A minibinder against a bacterial DUF3795 domain-containing protein

Target sequence: MAKNIACCGLDCDECLAYKATVSNSDELRKQTADQWSKMFNGNIEPETINCLGCKSEVLFSHCNVCEIRKCSLDKGLDNCGKCSQFSCETVEGVLQHAPEARVNLERIKNFQ

Starting binder: SMRTLIRQTREFVKILKKNVKKAPKLLREAEQLLRAQVAAVNYAQEKKQNGNPLSSHERVMAYLMRIVYPKQLKELKRRFRILLAN

Co-folded model of the target and the binder:
């Protein structure tokens, strides 16, 4: 059962930035920075590959511009599964790309 | 779509290049935005061709940035309009 769920329903335990942070792995930070530098055409430094979750103060730069995180935090919600508007158009795009996120959020919604 | 967004961003970069003396910082930011958009498409295609398609986290990151990139382009255009008015 996934216990570390992002605002969008993804499992943070599977995220490269989260994994690198909690393991304090310089090798994983370097590998992640190399991959994401290509994906975003950037010069991402390994020391910036840090994330402790959507509600934390330690965030990778793309988390700071994430519309789902912003919306969830503005509403005071832990994740979209707790939103009365679940599942809105924005999060449905996530769920189409990551079916496991739907499972996680629907489980959370059903336990309310 | 990303193709539409890339076209729109390229068009804006062309405009900024004609005004580079007034807006050198905006040109750099728009070029960086364009490169990021193109890189995301190229990265996804390269991974697919290599038999190692994007992970769920990567697909979600790409999807969510498609919401962010149009807002970033709009903000650059707003800043340019303000710059021209002064």
């Amino acid at each position: 059962m996934a216990k570390n769920i992002a605002c969008c329903g993804l499992d943070c335990d599977e995220c490269l930035a989260y994994k690198a942070t909690v393991s304090n792995s310089d090798e994983l930070r370097k590998q992640t920075a190399d991959q994401w530098s290509k994906m975003f055409n950037g010069n991402i430094e390994p020391e910036t590959i840090n994330c402790l979750g959507c509600k934390s103060e330690v965030l990778f730069s793309h988390c700071n511009v994430c519309e789902i995180r912003k919306c969830s935090l503005d509403k005071g919600l832990d994740n979209c599964g707790k939103c009365s508007q679940f599942s809105c158009e924005t999060v449905e795009g996530v769920l189409q790309h990551a079916p496991e996120a739907r499972v996680n959020l629907e489980r959370i919604k059903n336990f309310q | 779509s990303m193709r539409t967004l890339i076209r729109q961003t390229r068009e804006f970069v062309k405009i900024l290049k004609k005004n580079v003396k007034k807006a050198p910082k905006l040109l750099r930011e728009a070029e960086q935005l364009l490169r990021a958009q193109v890189a995301a498409v190229n990265y996804a295609q390269e991974k697919k061709q290599n038999g190692n398609p994007l992970s769920s986290h990567e697909r979600v990151m790409a999807y969510l940035m498609r919401i962010v990139y149009p807002k970033q382009l709009k903000e650059l255009k707003r800043r340019f309009r303000i710059l021209l008015a002064n």

All structures and binding outcomes here were predicted by computer, and none was measured in an experiment.

Design 1. The first swaps were R35K and Y69L, on the binder's second and third helices. R35 had packed against the target's N41, while Y69 only grazed the target's F40. The pair underperformed the starting sequence in silico. The shorter lysine hardly reached N41, the leucine found no steady partner, and the binder's Y63 lost a hydrogen bond to the backbone of the target's T90. Lost reach may have mattered at either position, and both swaps were dropped.

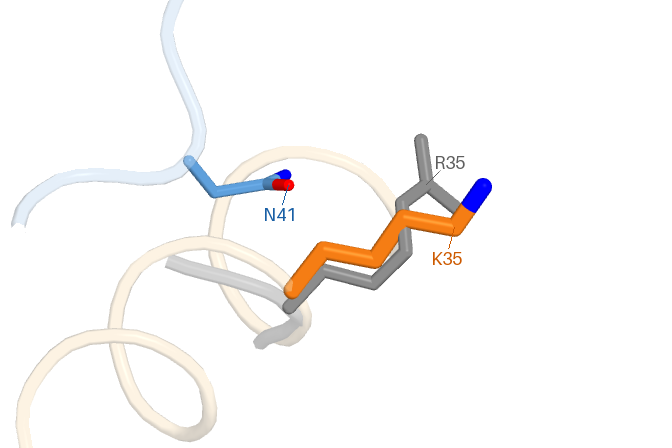
R35K near the target's N41, with the old binder laid onto the new pose; the old side chain is gray, the new one orange and the target's residues blue. Only one of the repeated predictions is pictured each time, with dashes for its possible hydrogen bonds; the text follows the consensus of the predictions, so the two can differ.

Design 2. R35T was paired with S56N. Binder R35 had rested on target N41, and S56, in the third helix, had packed on target A98 and hydrogen-bonded to E100. These swaps were expected to reduce affinity. The threonine merely brushed the target's S61, and the asparagine bonded to the backbone of E100. The binder also shifted, and its second helix lost contacts with target K38 and M39, a plausible source of the cost.

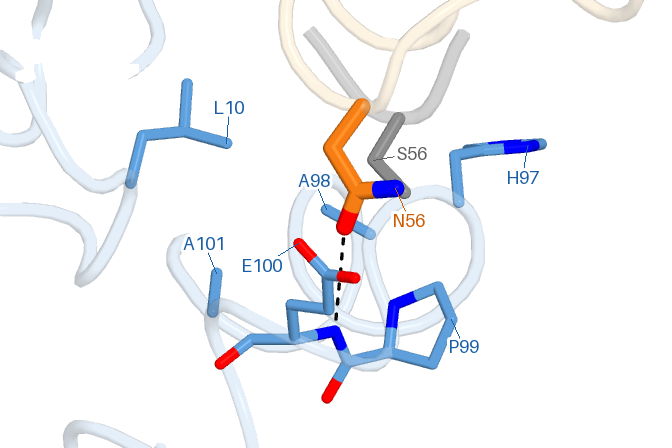
S56N among the target's H97, A98, P99 and E100.

Design 3. Next came Q8R, in the first helix, and A39S, in the second. Binder Q8 had no steady contact with the target, and A39 lay against the target's N41. In silico, the design performed about as well as the parent sequence, which was retained. The arginine also stayed clear of the target, and the serine, only a hydroxyl larger than alanine, kept the N41 contact.

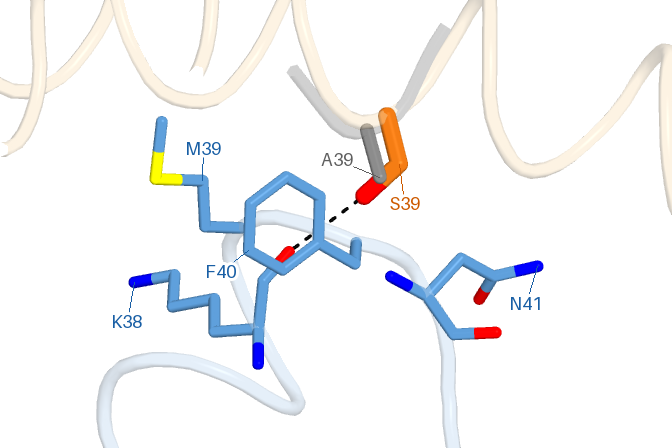
A39S beside the target's K38, M39, F40 and N41.

Design 4. A39S, at the contact with target N41, was combined with M61I. In the third helix, M61 had packed on two aromatic target residues, W36 and F40. The combination was predicted to hurt. The serine stayed on N41, while the isoleucine touched F40 and H62 but no longer W36. Since A39S had been tolerated in design 3, suspicion fell on M61I: a short, branched side chain may not reach between aromatic rings as flexible methionine can.

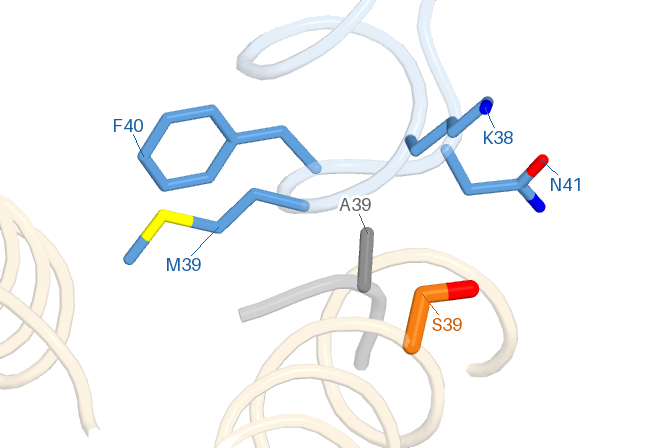
A39S and the target's stretch from K38 to N41.

Design 5. Two binder tyrosines became tryptophans, Y43W and Y69W. Y43, in the second helix, had lain across the target's K38 and M39, and Y69 had skimmed its F40. This design underperformed in silico. The new ring at position 43 kept M39 but lost K38, and the one at 69 still only skimmed F40. Extra aromatic surface apparently bought no extra packing, though neither swap could be blamed alone.

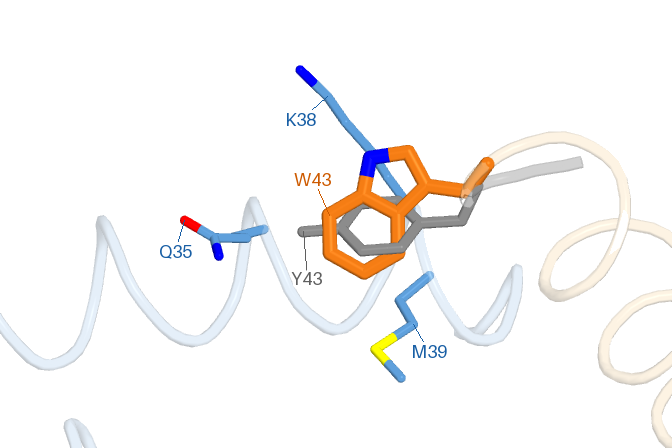
Y43W near the target's Q35, K38 and M39.

Design 6. The swaps here were A36M and R59L. Binder A36 had lightly touched the target's M39, F40 and N41; R59 had packed on its H97 and hydrogen-bonded to that residue's backbone. Together they were expected to reduce affinity. The methionine made only glancing contacts, and the leucine still packed on H97 but lost the bond. A hydrocarbon side chain cannot donate a hydrogen bond, which may explain part of the decline.

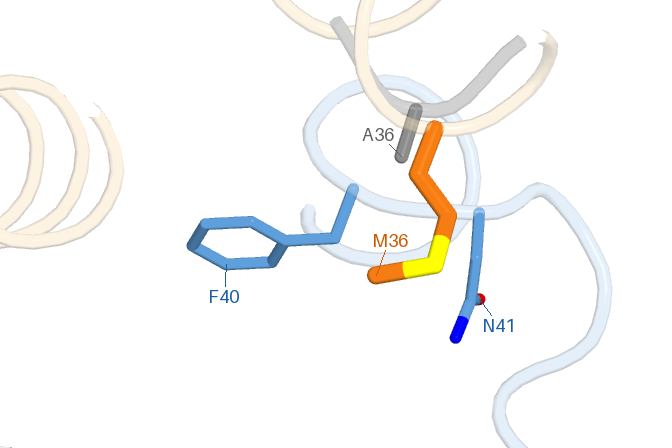
A36M beside the target's F40 and N41.

Design 7. Y43F removed a hydroxyl, and E58D shortened an acidic side chain in the third helix. Both original residues had packed on the target's M39, and Y43 on K38 as well. The parent sequence outperformed this design in silico. The aspartate stayed on M39, but the binder shifted and the phenylalanine moved to target F40. Binder A40 lost its backbone hydrogen bond with M39, and M61 left target W36, so these two small changes seemed to unsettle the whole patch.

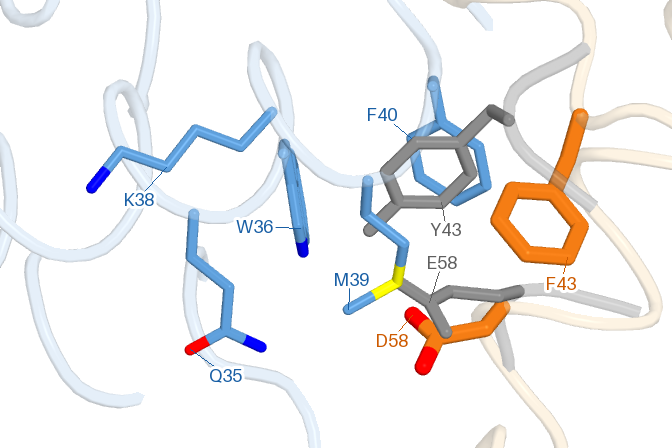
Y43F and E58D with the target's Q35, W36, K38, M39 and F40.

Design 8. Y43L and Y69M replaced two aromatic rings with nonaromatic side chains. Y43 had covered target K38 and M39, while Y69 sat at the fringe of target F40. The swaps were expected to hurt. The binder settled differently, with the leucine on F40 and the methionine on target H62, and the backbone bond to M39 disappeared. Every replacement of Y43 had now lost K38, suggesting that tyrosine fitted this spot particularly well, although each had come with a second swap.

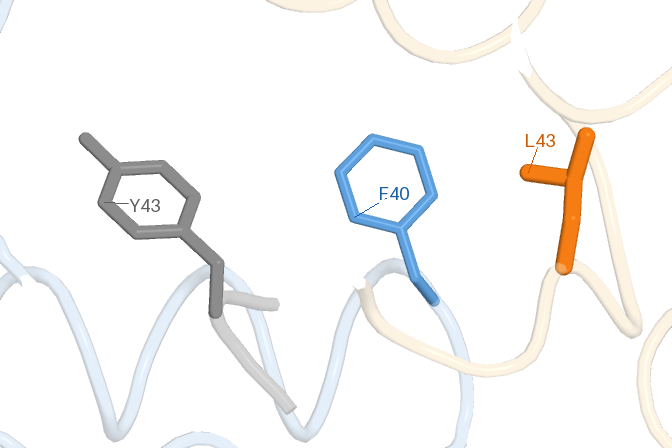
Y43L near the target's F40, with the old binder laid onto the new pose.

Design 9. Q8R was tried with L64Q. Binder Q8 had been away from the interface, whereas L64, in the third helix, had packed on the target's hydrophobic I68 and V94. The pair was expected to enhance affinity and became the parent sequence. The arginine made no steady contact, and the glutamine only brushed target C66 and V94. Binder M65 gained target F40, but several other contacts vanished, so the contacts did not readily explain the improvement. Design 3 made Q8R the less likely cause.

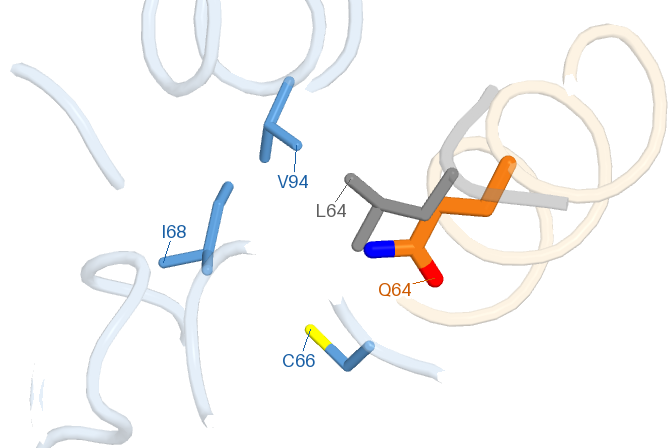
L64Q near the target's C66, I68 and V94.

Design 10. A single swap, A40L, was made in the second helix, where the alanine's backbone had hydrogen-bonded to the backbone of target M39. It outperformed the parent sequence in silico and was carried forward. In place of that bond, the leucine packed against M39, probably burying more of the methionine's nonpolar surface. This model also showed binder Y43 on target Q35, and hydrogen bonds from binder E58 to target W36 and from binder Q64 to target H62.

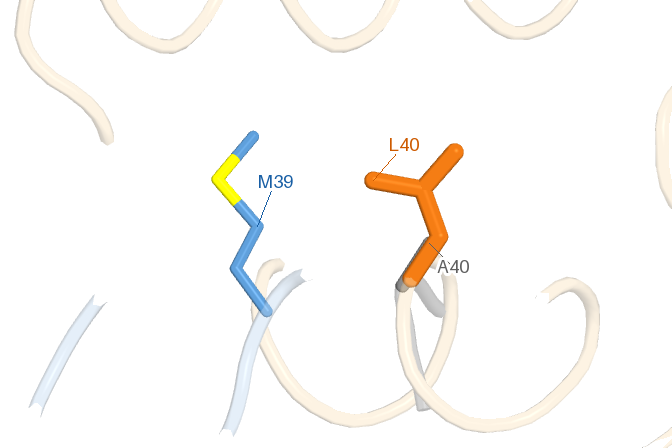
A40L beside the target's M39.

Design 11. K71R altered a third-helix lysine that had formed a salt bridge with the target's E67. Predicted affinity was essentially unchanged, and the lysine stayed. Arginine formed the same bridge, suggesting that either positive side chain could serve.

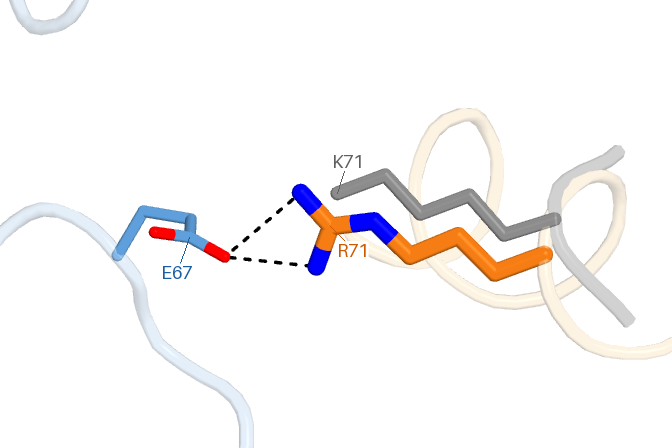
K71R opposite the target's E67.

Design 12. Two serines entered the second helix, through Q37S and A39S. Binder Q37 had no steady target contact, and A39 had packed on target N41. This design was expected to reduce affinity sharply. Position 37 still made no steady contact, while serine 39 left N41 and only grazed the target's G42, I44 and S61. Serine favors helices less than glutamine or alanine does, so two close together may have disturbed this one; the contacts alone did not account for so large a drop.

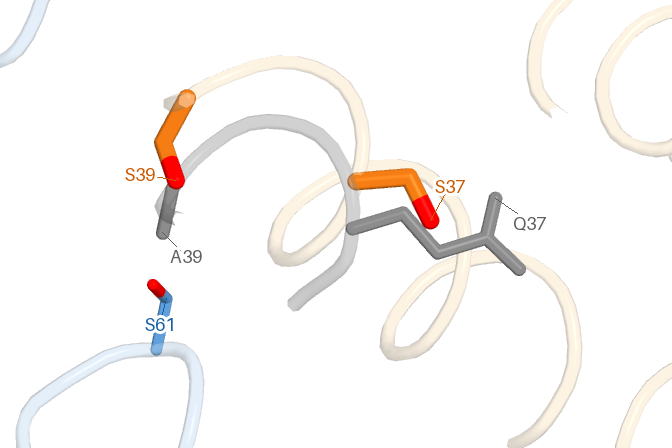
Q37S and A39S with the target's S61, the old binder laid onto the new pose.

Design 13. A39S was then made alone, again replacing the alanine that lay on target N41. It was expected neither to help nor to hurt, and was not kept. The serine held N41, although binder Y43 lost target Q35 and binder E58 lost its bond to W36. The large drop in design 12 therefore appeared to require Q37S, either by itself or together with A39S.

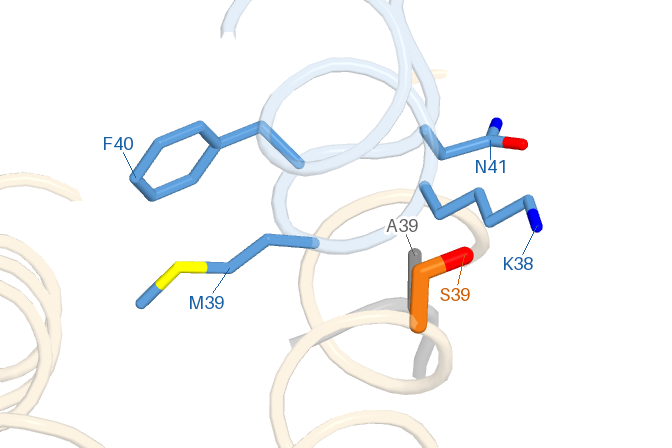
A39S next to the target's K38, M39, F40 and N41.

Design 14. Q64L restored the starting leucine, replacing the glutamine that hydrogen-bonded to the target's H62. The reversion underperformed in silico. Leucine returned to target I68 and V94, but the H62 bond was gone, as were the contacts of binder M61 with H62, E58 with W36 and Y43 with Q35. This isolated a predicted benefit of glutamine, perhaps because its amide paired with the histidine and held the helix close to that side of the site.

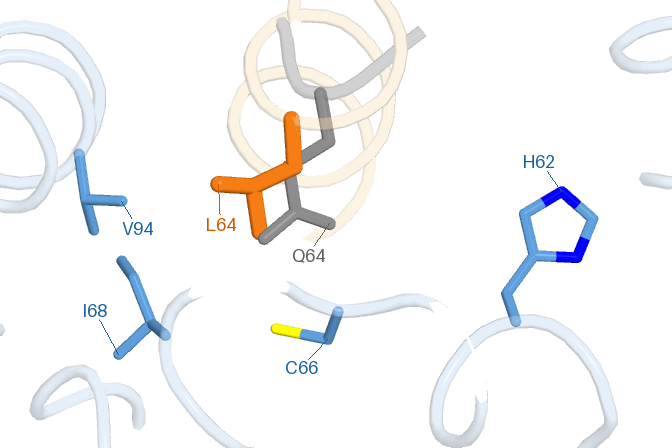
Q64L among the target's H62, C66, I68 and V94.

Design 15. R66Y changed a third-helix arginine that had just reached the target's H97. The design ran about level with the parent sequence in silico, and the arginine remained. The tyrosine made no steady target contact, so this position probably contributed little to the interface.

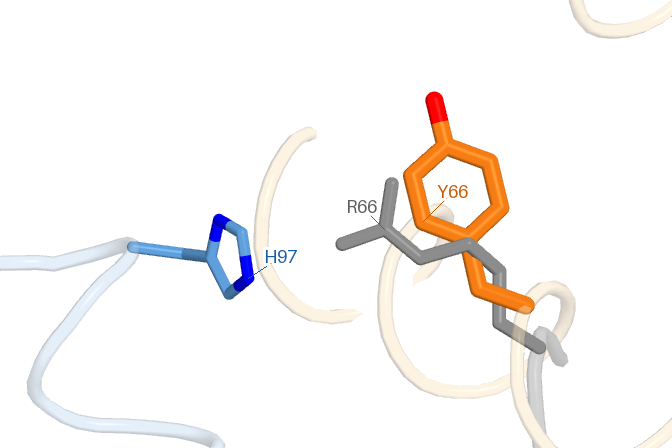
R66Y near the target's H97.

Design 16. A39S and K71R were combined, at the binder's contacts with target N41 and E67 respectively. No appreciable change in affinity was expected, and the parent sequence stood. The serine kept N41, while the arginine now only brushed E67. That this carried no evident cost hinted that the salt bridge was a modest contributor.

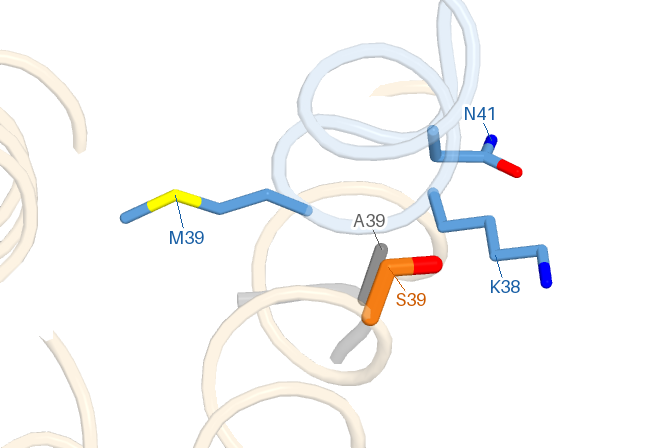
A39S with the target's K38, M39 and N41.

Design 17. Q64L was paired with R66Y. Binder Q64 had bonded to target H62, and R66 had lightly touched target H97. The pair was expected to hurt and was discarded. The leucine packed on target C66, the tyrosine found no steady partner, and binder M61 again left H62. As R66Y alone had been neutral and Q64L alone unfavorable, losing the glutamine was the likely cause.

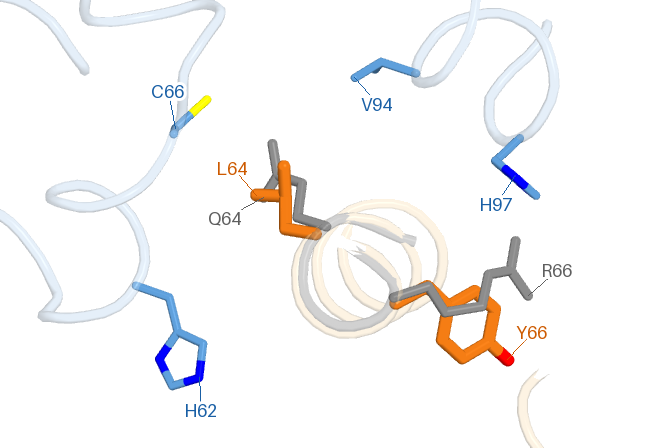
Q64L and R66Y with the target's H62, C66, V94 and H97.

The best sequence overall was design 10, which carried Q8R, A40L and L64Q. It far outperformed the starting binder in silico, and its interface was predicted with confidence.

Final binder: SMRTLIRRTREFVKILKKNVKKAPKLLREAEQLLRAQVALVNYAQEKKQNGNPLSSHERVMAYQMRIVYPKQLKELKRRFRILLAN

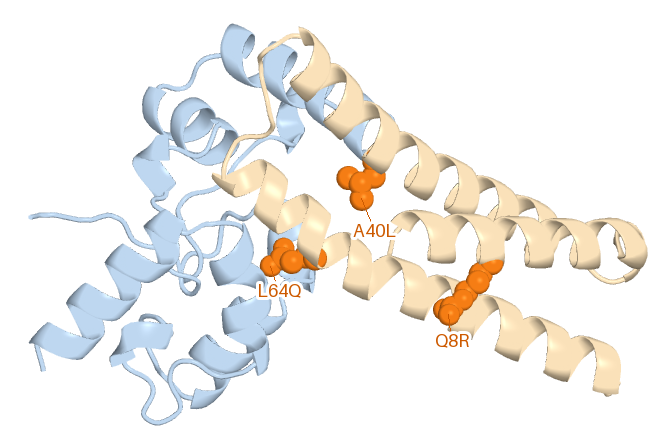
The final complex, with the target in pale blue, the binder in pale orange and the side chains that differ from the start as orange spheres.

The predictions favored a binder that gripped the target with its second and third helices. On the second helix, they favored leucine at 40 against target M39, with tyrosine at 43 across Q35, K38 and M39. Alanine or serine at 39 suited the contact with N41.

On the third helix, the clearest preference was for glutamine over leucine at 64, within hydrogen-bonding reach of target H62. The favored design also placed flexible methionines at 61 and 65 against the target's F40 and H62, with M61 reaching W36 and M39 too. Binder S56, E58 and R59 supplied hydrogen bonds to target E100, W36 and the H97 backbone, and either lysine or arginine at 71 could face E67. Binder H57 lay on target L10, E14 and C15, V60 on L10 and V94, and Y63 on G93, V94 and H97, but these three, like M65, were never varied.

The predictions argued against leucine at 64 and, most strongly, against serines at both 37 and 39. Designs that replaced binder R35, Y43, S56, E58, R59, M61 or Y69 also fared worse in silico, though always with two swaps at once, so those warnings were less certain.